Designing a minibinder against a bacterial PD(D/E)XK endonuclease domain

A surface made mostly of loops poses an awkward chemical problem. Exposed backbone groups and charged side chains are well satisfied by water, and a binder that covers them must replace the hydrogen bonds it takes away while also fitting the nonpolar groups between them. Our target, a bacterial PD(D/E)XK endonuclease domain-containing protein, presents such a surface to a minibinder of 63 residues.

Target sequence: MTPRQSEISAESYAASVLARAGYQVSVQYGANQPDYDLVAEKPGRILLVSVKGSQDGGWPLAVARKKKEVTYHQAIDEWKATQRKDIVFIFVQFLGIPLTSAPRVYVARPDDVATYMKSQCNGRGHCSLAENYRRDHPKSHYTQQIPKDWNFSQVRIDTI

Starting binder sequence: MKEKVPAPLETFIKIAKSFLKEKGYNNATTEDSVLAFAQLFFDFYIEKINGKLIVFFEKLEEQ

All structures and binding effects described here are computed, and however plausible, none has been measured. Each step modifies the parent sequence, meaning the best design so far. Target residues are always labelled as such, and all others belong to the binder.

Step 1 combines F37->T in the second helix with E62->W in the C-terminal tail. Predicted affinity decreases sharply. In the parent, F37 lies against target G57, A130 and Y133, and E62 against target H137. The variant cannot be placed reliably on the target. Losing the aromatic ring is a plausible cause, but the tryptophan may share the blame. Neither substitution is kept.

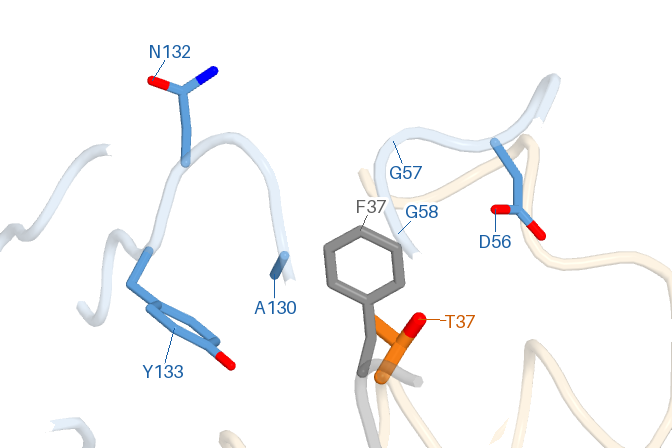
F37->T near target G57, A130 and Y133, with the old side chain gray, the new one orange and target residues blue. In every panel, a dashed line is a polar contact in that particular model; only those that persist from model to model count as bonds in the text.

Step 2 makes N27->I, in the loop between the helices, and predicted binding is improved. Both side chains rest on target L95, and isoleucine may be the better partner for a leucine. Nearby, the backbones of T29 and T30 gain hydrogen bonds to target D56, although I46 and E47 lose theirs to target K66 and K68. This variant becomes the parent sequence.

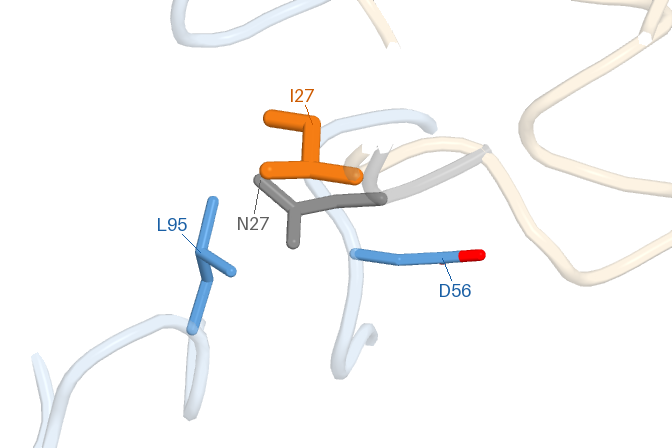
N27->I with target D56 and L95.

Step 3 pairs T30->Y in the same loop with F37->L, and is strongly disfavored by the calculation. T30 hydrogen bonds to target D56 through both side chain and backbone; tyrosine gives this up and reaches toward target M1, P3 and Q55. Leucine only grazes target A130, where phenylalanine covers target G57 and A130. Either loss could matter, and the parent stands.

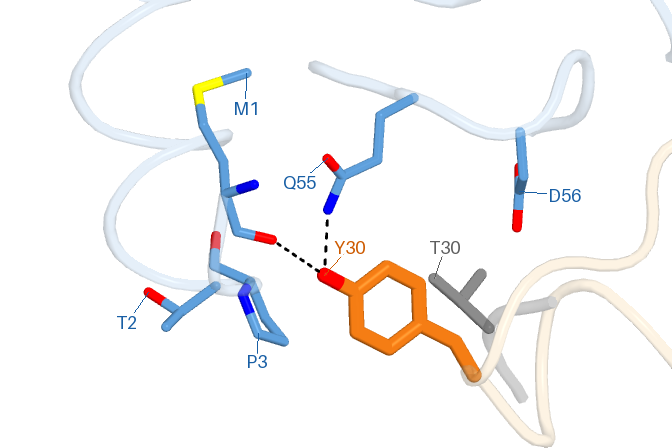
T30->Y with target M1, P3, Q55 and D56.

In step 4, the loop substitution A28->V is predicted to weaken binding. Alanine hardly reaches target D56. Valine finds target Y133, but S33 loses its hydrogen bond to the backbone of target D56. Perhaps the branched side chain, next to the branched I27, disturbs the loop. The variant is set aside.

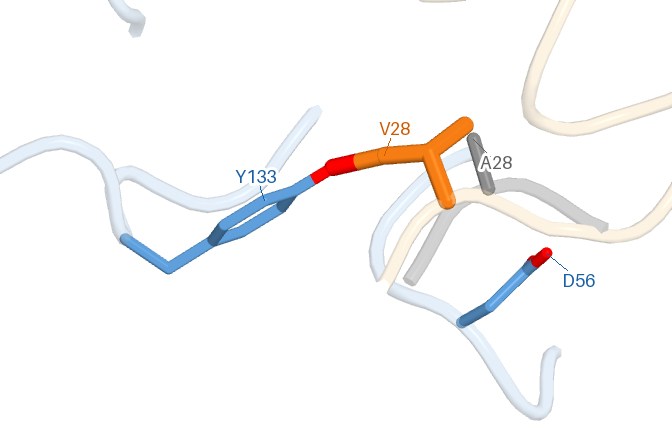
A28->V with target D56 and Y133.

Step 5 introduces K23->E in the first helix and F44->L in the second strand. Predicted affinity increases. Position 23 exchanges a glancing contact with target R134 for one with target H137, and an acid may suit this rather basic loop. F44 rests on target V63, whereas L44 makes a backbone hydrogen bond to target Y72. I46 now covers target V63 and pairs its backbone with that of target K66, suggesting a better seated strand. The credit cannot be divided, and both substitutions enter the parent sequence.

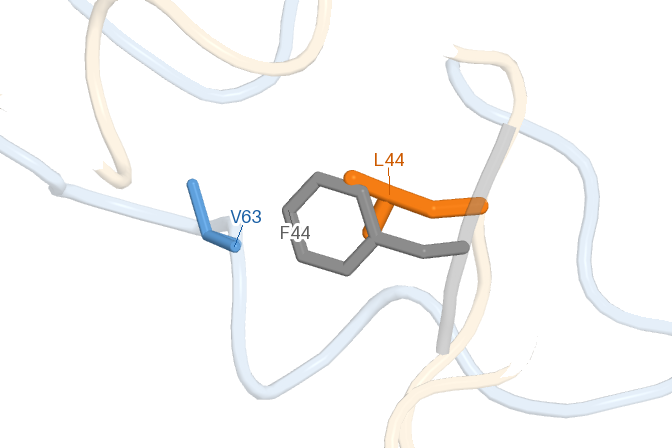
F44->L beside target V63.

Step 6 tries L35->Q in the second helix with E47->K in the second strand, and predicted binding is greatly reduced. In the parent, L35 touches target V63, while E47 lies along target K68 and hydrogen bonds to its backbone. No dependable binding geometry emerges for the variant. A polar amide beside valine and a lysine beside lysine are both possible liabilities. The parent is retained.

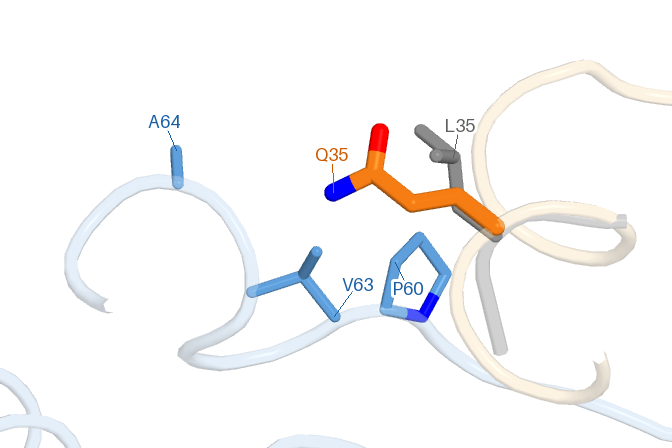
L35->Q, laid onto the earlier design's pose, with target P60, V63 and A64.

Step 7 combines the reversion I27->N with A28->V, and the calculation favors it. Asparagine keeps the contact with target L95 but lacks the one isoleucine makes in this parent with target Y133. Valine, like alanine, only brushes target D56. Y25 gains a hydrogen bond to the backbone of target R134, while T29 and S33 lose bonds to target D56, so the contacts do not clearly explain the gain. Compare step 4: the same valine now has a different neighbor, as well as E23 and L44, and its effect probably depends on that context. N27 and V28 are carried forward.

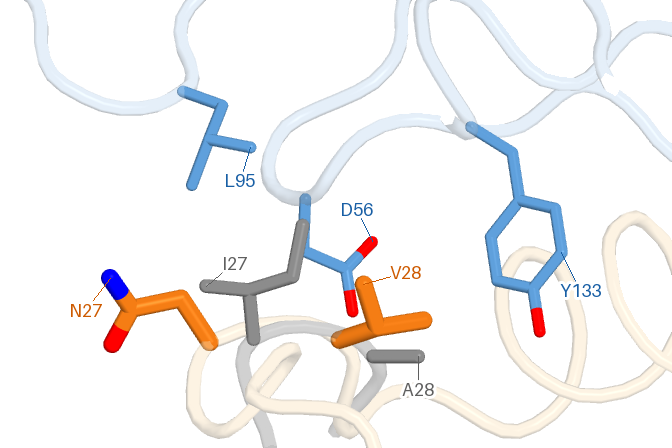
I27->N and A28->V with target D56, L95 and Y133.

Step 8 makes E22->K and E23->S in the first helix, leaving predicted binding essentially unchanged. The salt bridge from E22 to target K139 disappears, as do the hydrogen bonds from E23 to target H137, K139 and S140. L40 and Q63 gain contacts with target Y142, which may compensate. Exposed polar bonds also often contribute little, because water competes for them. The parent stays.

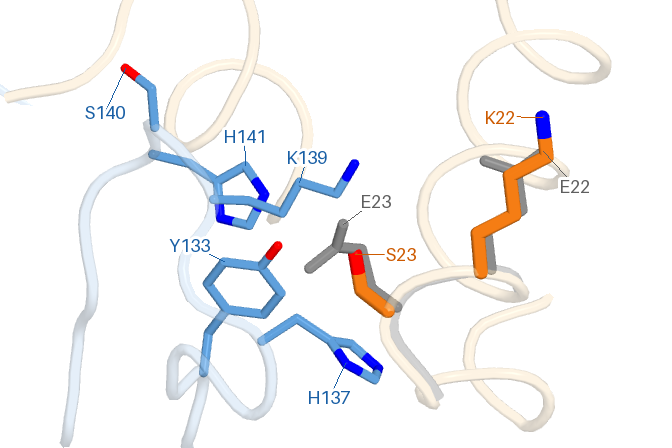
E22->K and E23->S with target H137, K139, S140 and H141.

Step 9, V28->E with the tail substitution E61->N, is predicted to weaken binding severely. Before and after, position 28 only skims target D56, and position 61 target H141. However, T29 and T30 lose their backbone hydrogen bonds to target D56. One reading is that the new carboxylate repels that aspartate and displaces the loop, though the pair does not isolate this. Both are discarded.

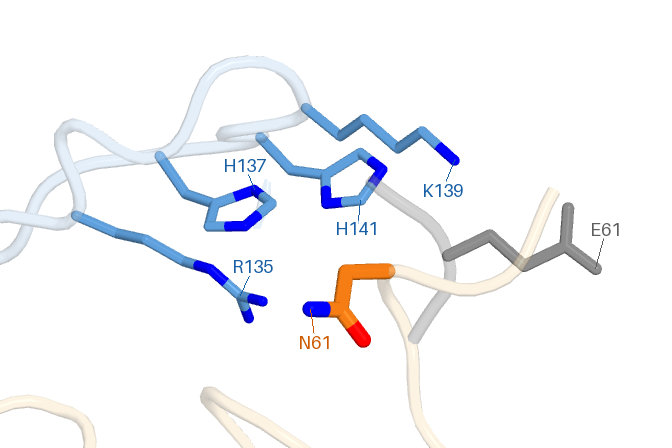
E61->N with target R135, H137, K139 and H141.

Step 10 places Q39->E and L40->P in the second helix, and predicted affinity decreases steeply. Glutamate preserves the contacts of glutamine with target Y72, R124, H126 and C127, and adds a hydrogen bond to the backbone of target S128. Proline, like leucine, meets target H126 and Y133. These contacts do not explain the drop, but A36 and F37 lose packing on target W59 and Y133, respectively. Proline may distort the helix, and burying a charge may be costly. Neither is kept.

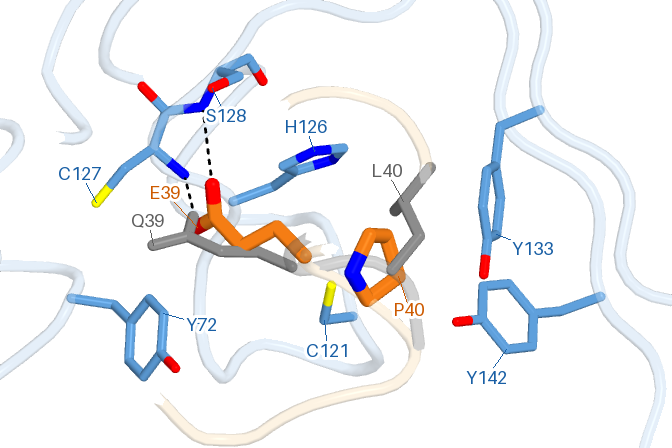
Q39->E and L40->P with target Y72, H126, C127, S128 and Y133.

In step 11, Y25->E in the interhelical loop accompanies Q39->N, and predicted binding is reduced. Glutamate still touches target Y133 but lacks the tyrosine's hydrogen bond to the backbone of target R134. Asparagine bonds to target Y72 and loses target C127, probably because it is one methylene shorter than glutamine. The parent sequence is unaltered.

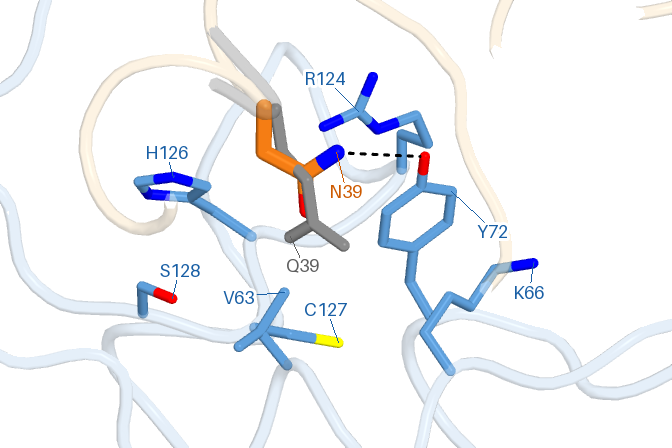
Q39->N with target Y72, R124, H126 and C127.

Step 12 tests S33->R alone, in the second helix, and it is heavily disfavored by the calculation. Serine hydrogen bonds to target D56 and the backbone of target G58. Arginine keeps the latter bond and forms a salt bridge with target D56, but T29 loses its backbone bond to that aspartate, T30 leaves target Q55, and Y25 loses its bond to target R134. Complementary charge apparently cannot pay for the extra bulk, and serine stays.

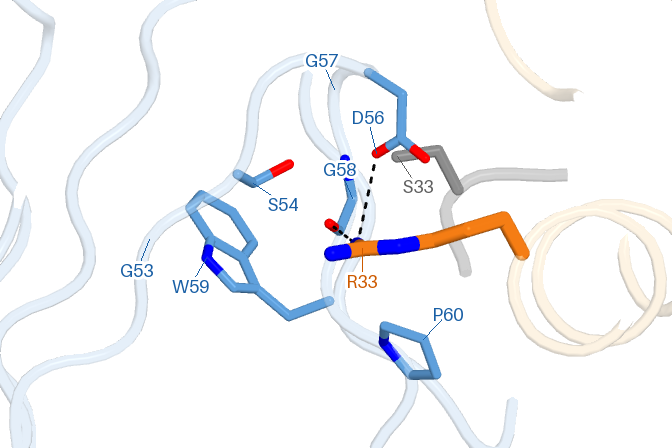
S33->R with target D56, G58 and P60.

With D32->N in step 13, also in the second helix, predicted affinity decreases. Both side chains sit against target P60, yet Y25, T29 and T30 lose the same contacts as in step 12. Aspartate often stabilizes the beginning of a helix, so its role here may be to hold the neighboring loop in shape. D32 is retained.

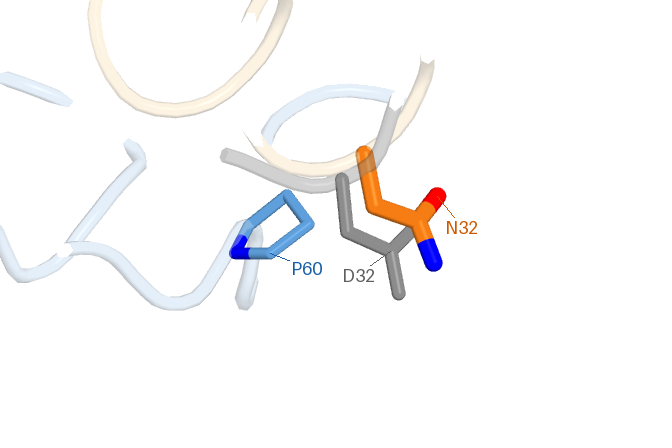
D32->N beside target P60.

Step 14 joins V28->H to F37->T, and predicted binding is much reduced. Histidine, like valine, scarcely meets target D56. Threonine keeps no lasting contact with the patch of target G57, A130 and Y133, and T30 loosens its hold on target D56. Together with steps 1 and 3, this points to a need for the phenyl ring, although F37 is never changed alone. The variant is dropped.

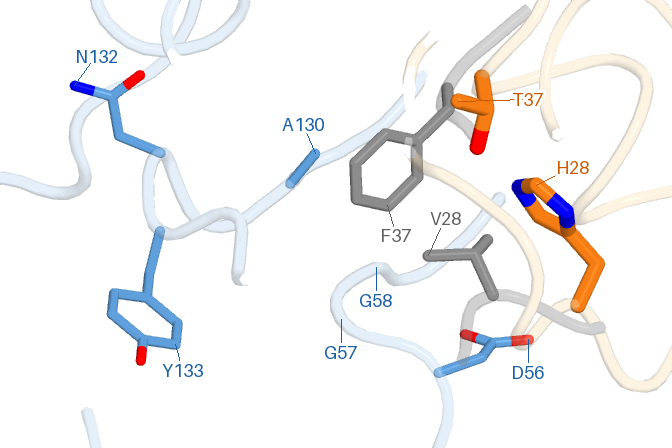
F37->T and V28->H with target D56, G57, A130 and Y133.

Step 15, F41->Y in the second helix with L60->K in the tail, is disfavored by the calculation. Position 41 remains at the fringe of the interface. L60 lies against target H141 and Y142; lysine keeps contact with the tyrosine and hydrogen bonds to it, but brings its charge close to target R124. That repulsion may contribute, as may the loss of Y25 packing on target Y133. The parent stands.

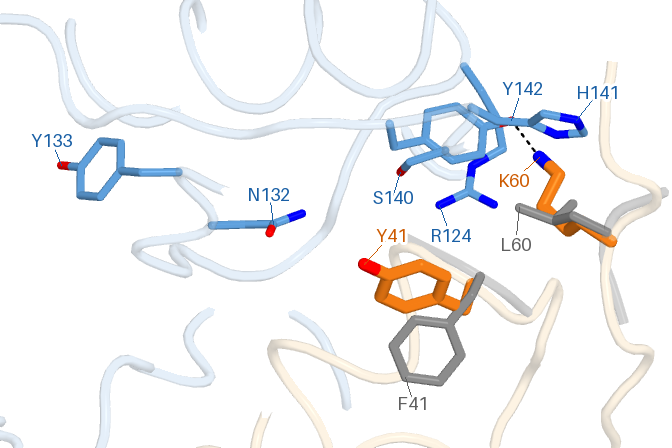
L60->K and F41->Y with target R124, Y133, H141 and Y142.

Step 16 combines A36->E with F41->Y, both in the second helix, and is predicted to weaken binding greatly. The alanine methyl fits against target G58 and W59. Glutamate touches more of the target but puts its charge near target D56. Y41 now engages target R134, R135 and H137, where phenylalanine only grazes target Y133, and the whole binder shifts. Crowding and repulsion at position 36 are a reasonable inference. Neither substitution is adopted.

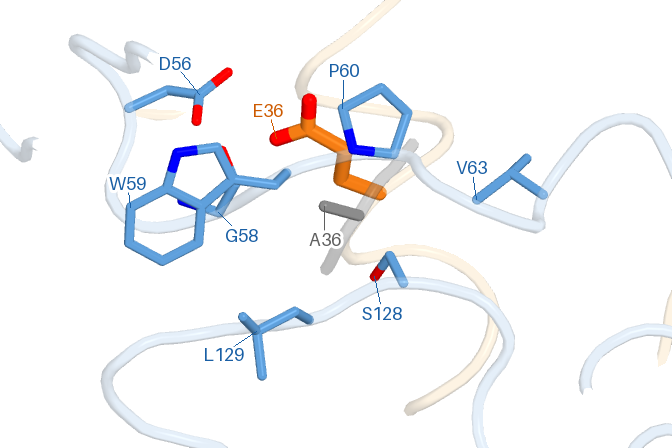
A36->E with target D56, G58, W59, P60 and S128.

In step 17, E23->D and the adjacent loop substitution G24->D decrease predicted affinity. The shorter acid at position 23 hydrogen bonds to target Y133 and S140 but no longer to the backbone of target K139 and S140. Position 24 has no lasting target contact either way. Since step 8 tolerates the loss of E23, the cost may lie in replacing a glycine where the chain turns. The parent is kept.

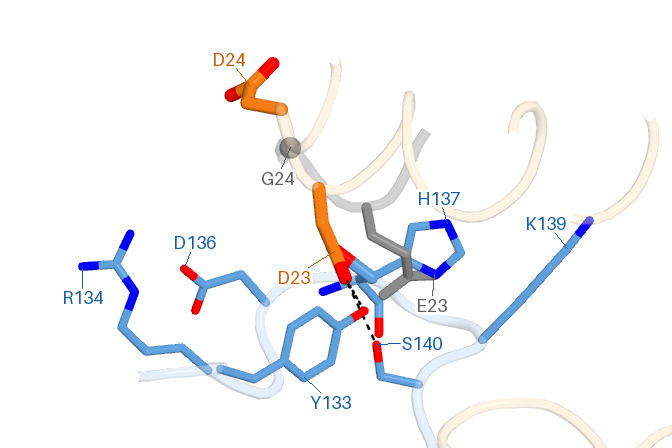
E23->D and G24->D with target Y133, H137, K139 and S140.

Step 18 alters the tail with E61->F and E62->D, and predicted binding is sharply reduced. Both glutamates merely brush target H141, yet the variant has no trustworthy placement. The contacts offer no explanation, and the tail stays as it is.

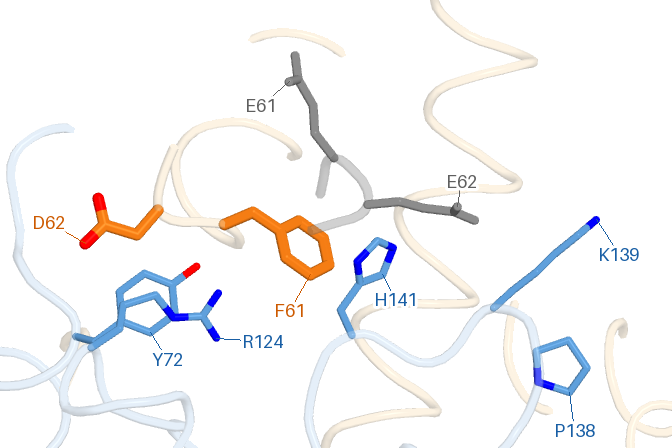
E61->F and E62->D, laid onto the earlier design's pose, with target R124, K139 and H141.

Step 19 makes L35->P in the second helix and F42->P in the second strand, a pair the calculation strongly disfavors. In this parent, L35 lightly touches target V63 and S128, and F42 is just as marginal at target Y72 and R124. The variant finds no reliable binding mode. Proline lacks the amide hydrogen that helices and strands use, so damage to the binder's own fold is a likely cause. Neither proline is kept.

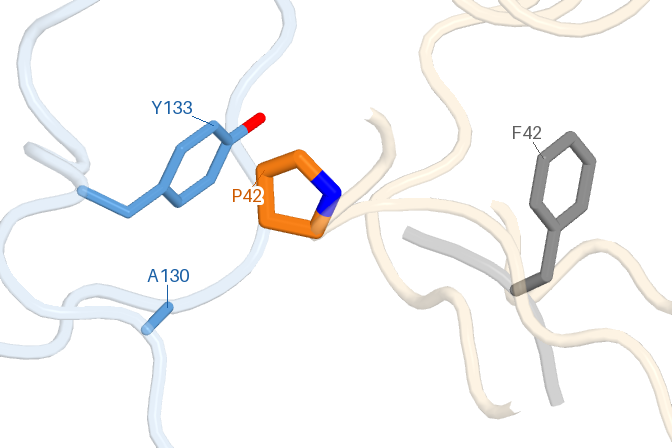
F42->P, laid onto the earlier design's pose, with target A130 and Y133.

The best design overall is the parent sequence established in step 7. It differs from the start by K23->E, A28->V and F44->L, its predicted binding is greatly improved, and its interface is modelled with confidence.

Final binder sequence: MKEKVPAPLETFIKIAKSFLKEEGYNNVTTEDSVLAFAQLFFDLYIEKINGKLIVFFEKLEEQ

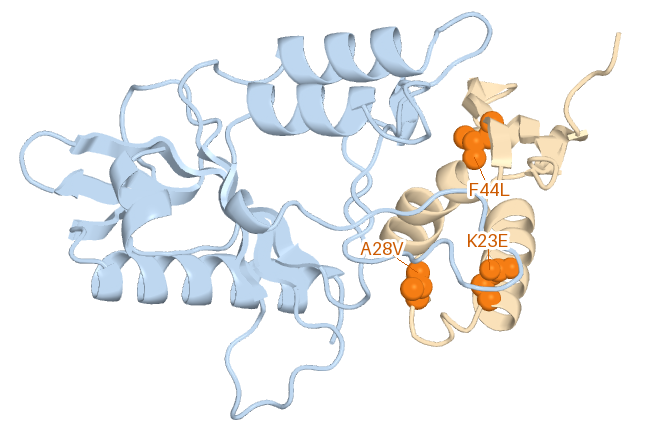
The whole final complex, with the target pale blue, the binder pale orange and the side chains that differ from the start as orange spheres.

For this target, the predictions favor an interface centered on the binder's second helix. They prefer small side chains, S33 and A36, against the target loop from D56 to W59, with aspartate at position 32. They also appear to prefer an aromatic F37 over target G57, A130 and Y133, a neutral Q39 long enough to reach the backbone of target C127, and a nonpolar L40 against target H126 and Y133, though that evidence comes from paired substitutions.

Around this helix, the favored arrangement has T29 and T30 hydrogen bonded to target D56, Y25 on target Y133, and a nonpolar L60 on target H141 and Y142. The strand carrying L44, I46 and E47 runs along target Y72, V63 and K66 to K68. Positions 27 and 28 are best judged together, and the acids at 22 and 23 seem replaceable. The calculations argue against bulk at position 33, new negative charge near target D56, lysine near target K68 or R124, and proline in the second helix or strand. Even a new salt bridge can come with lower predicted affinity when the surrounding hydrogen bonds are lost.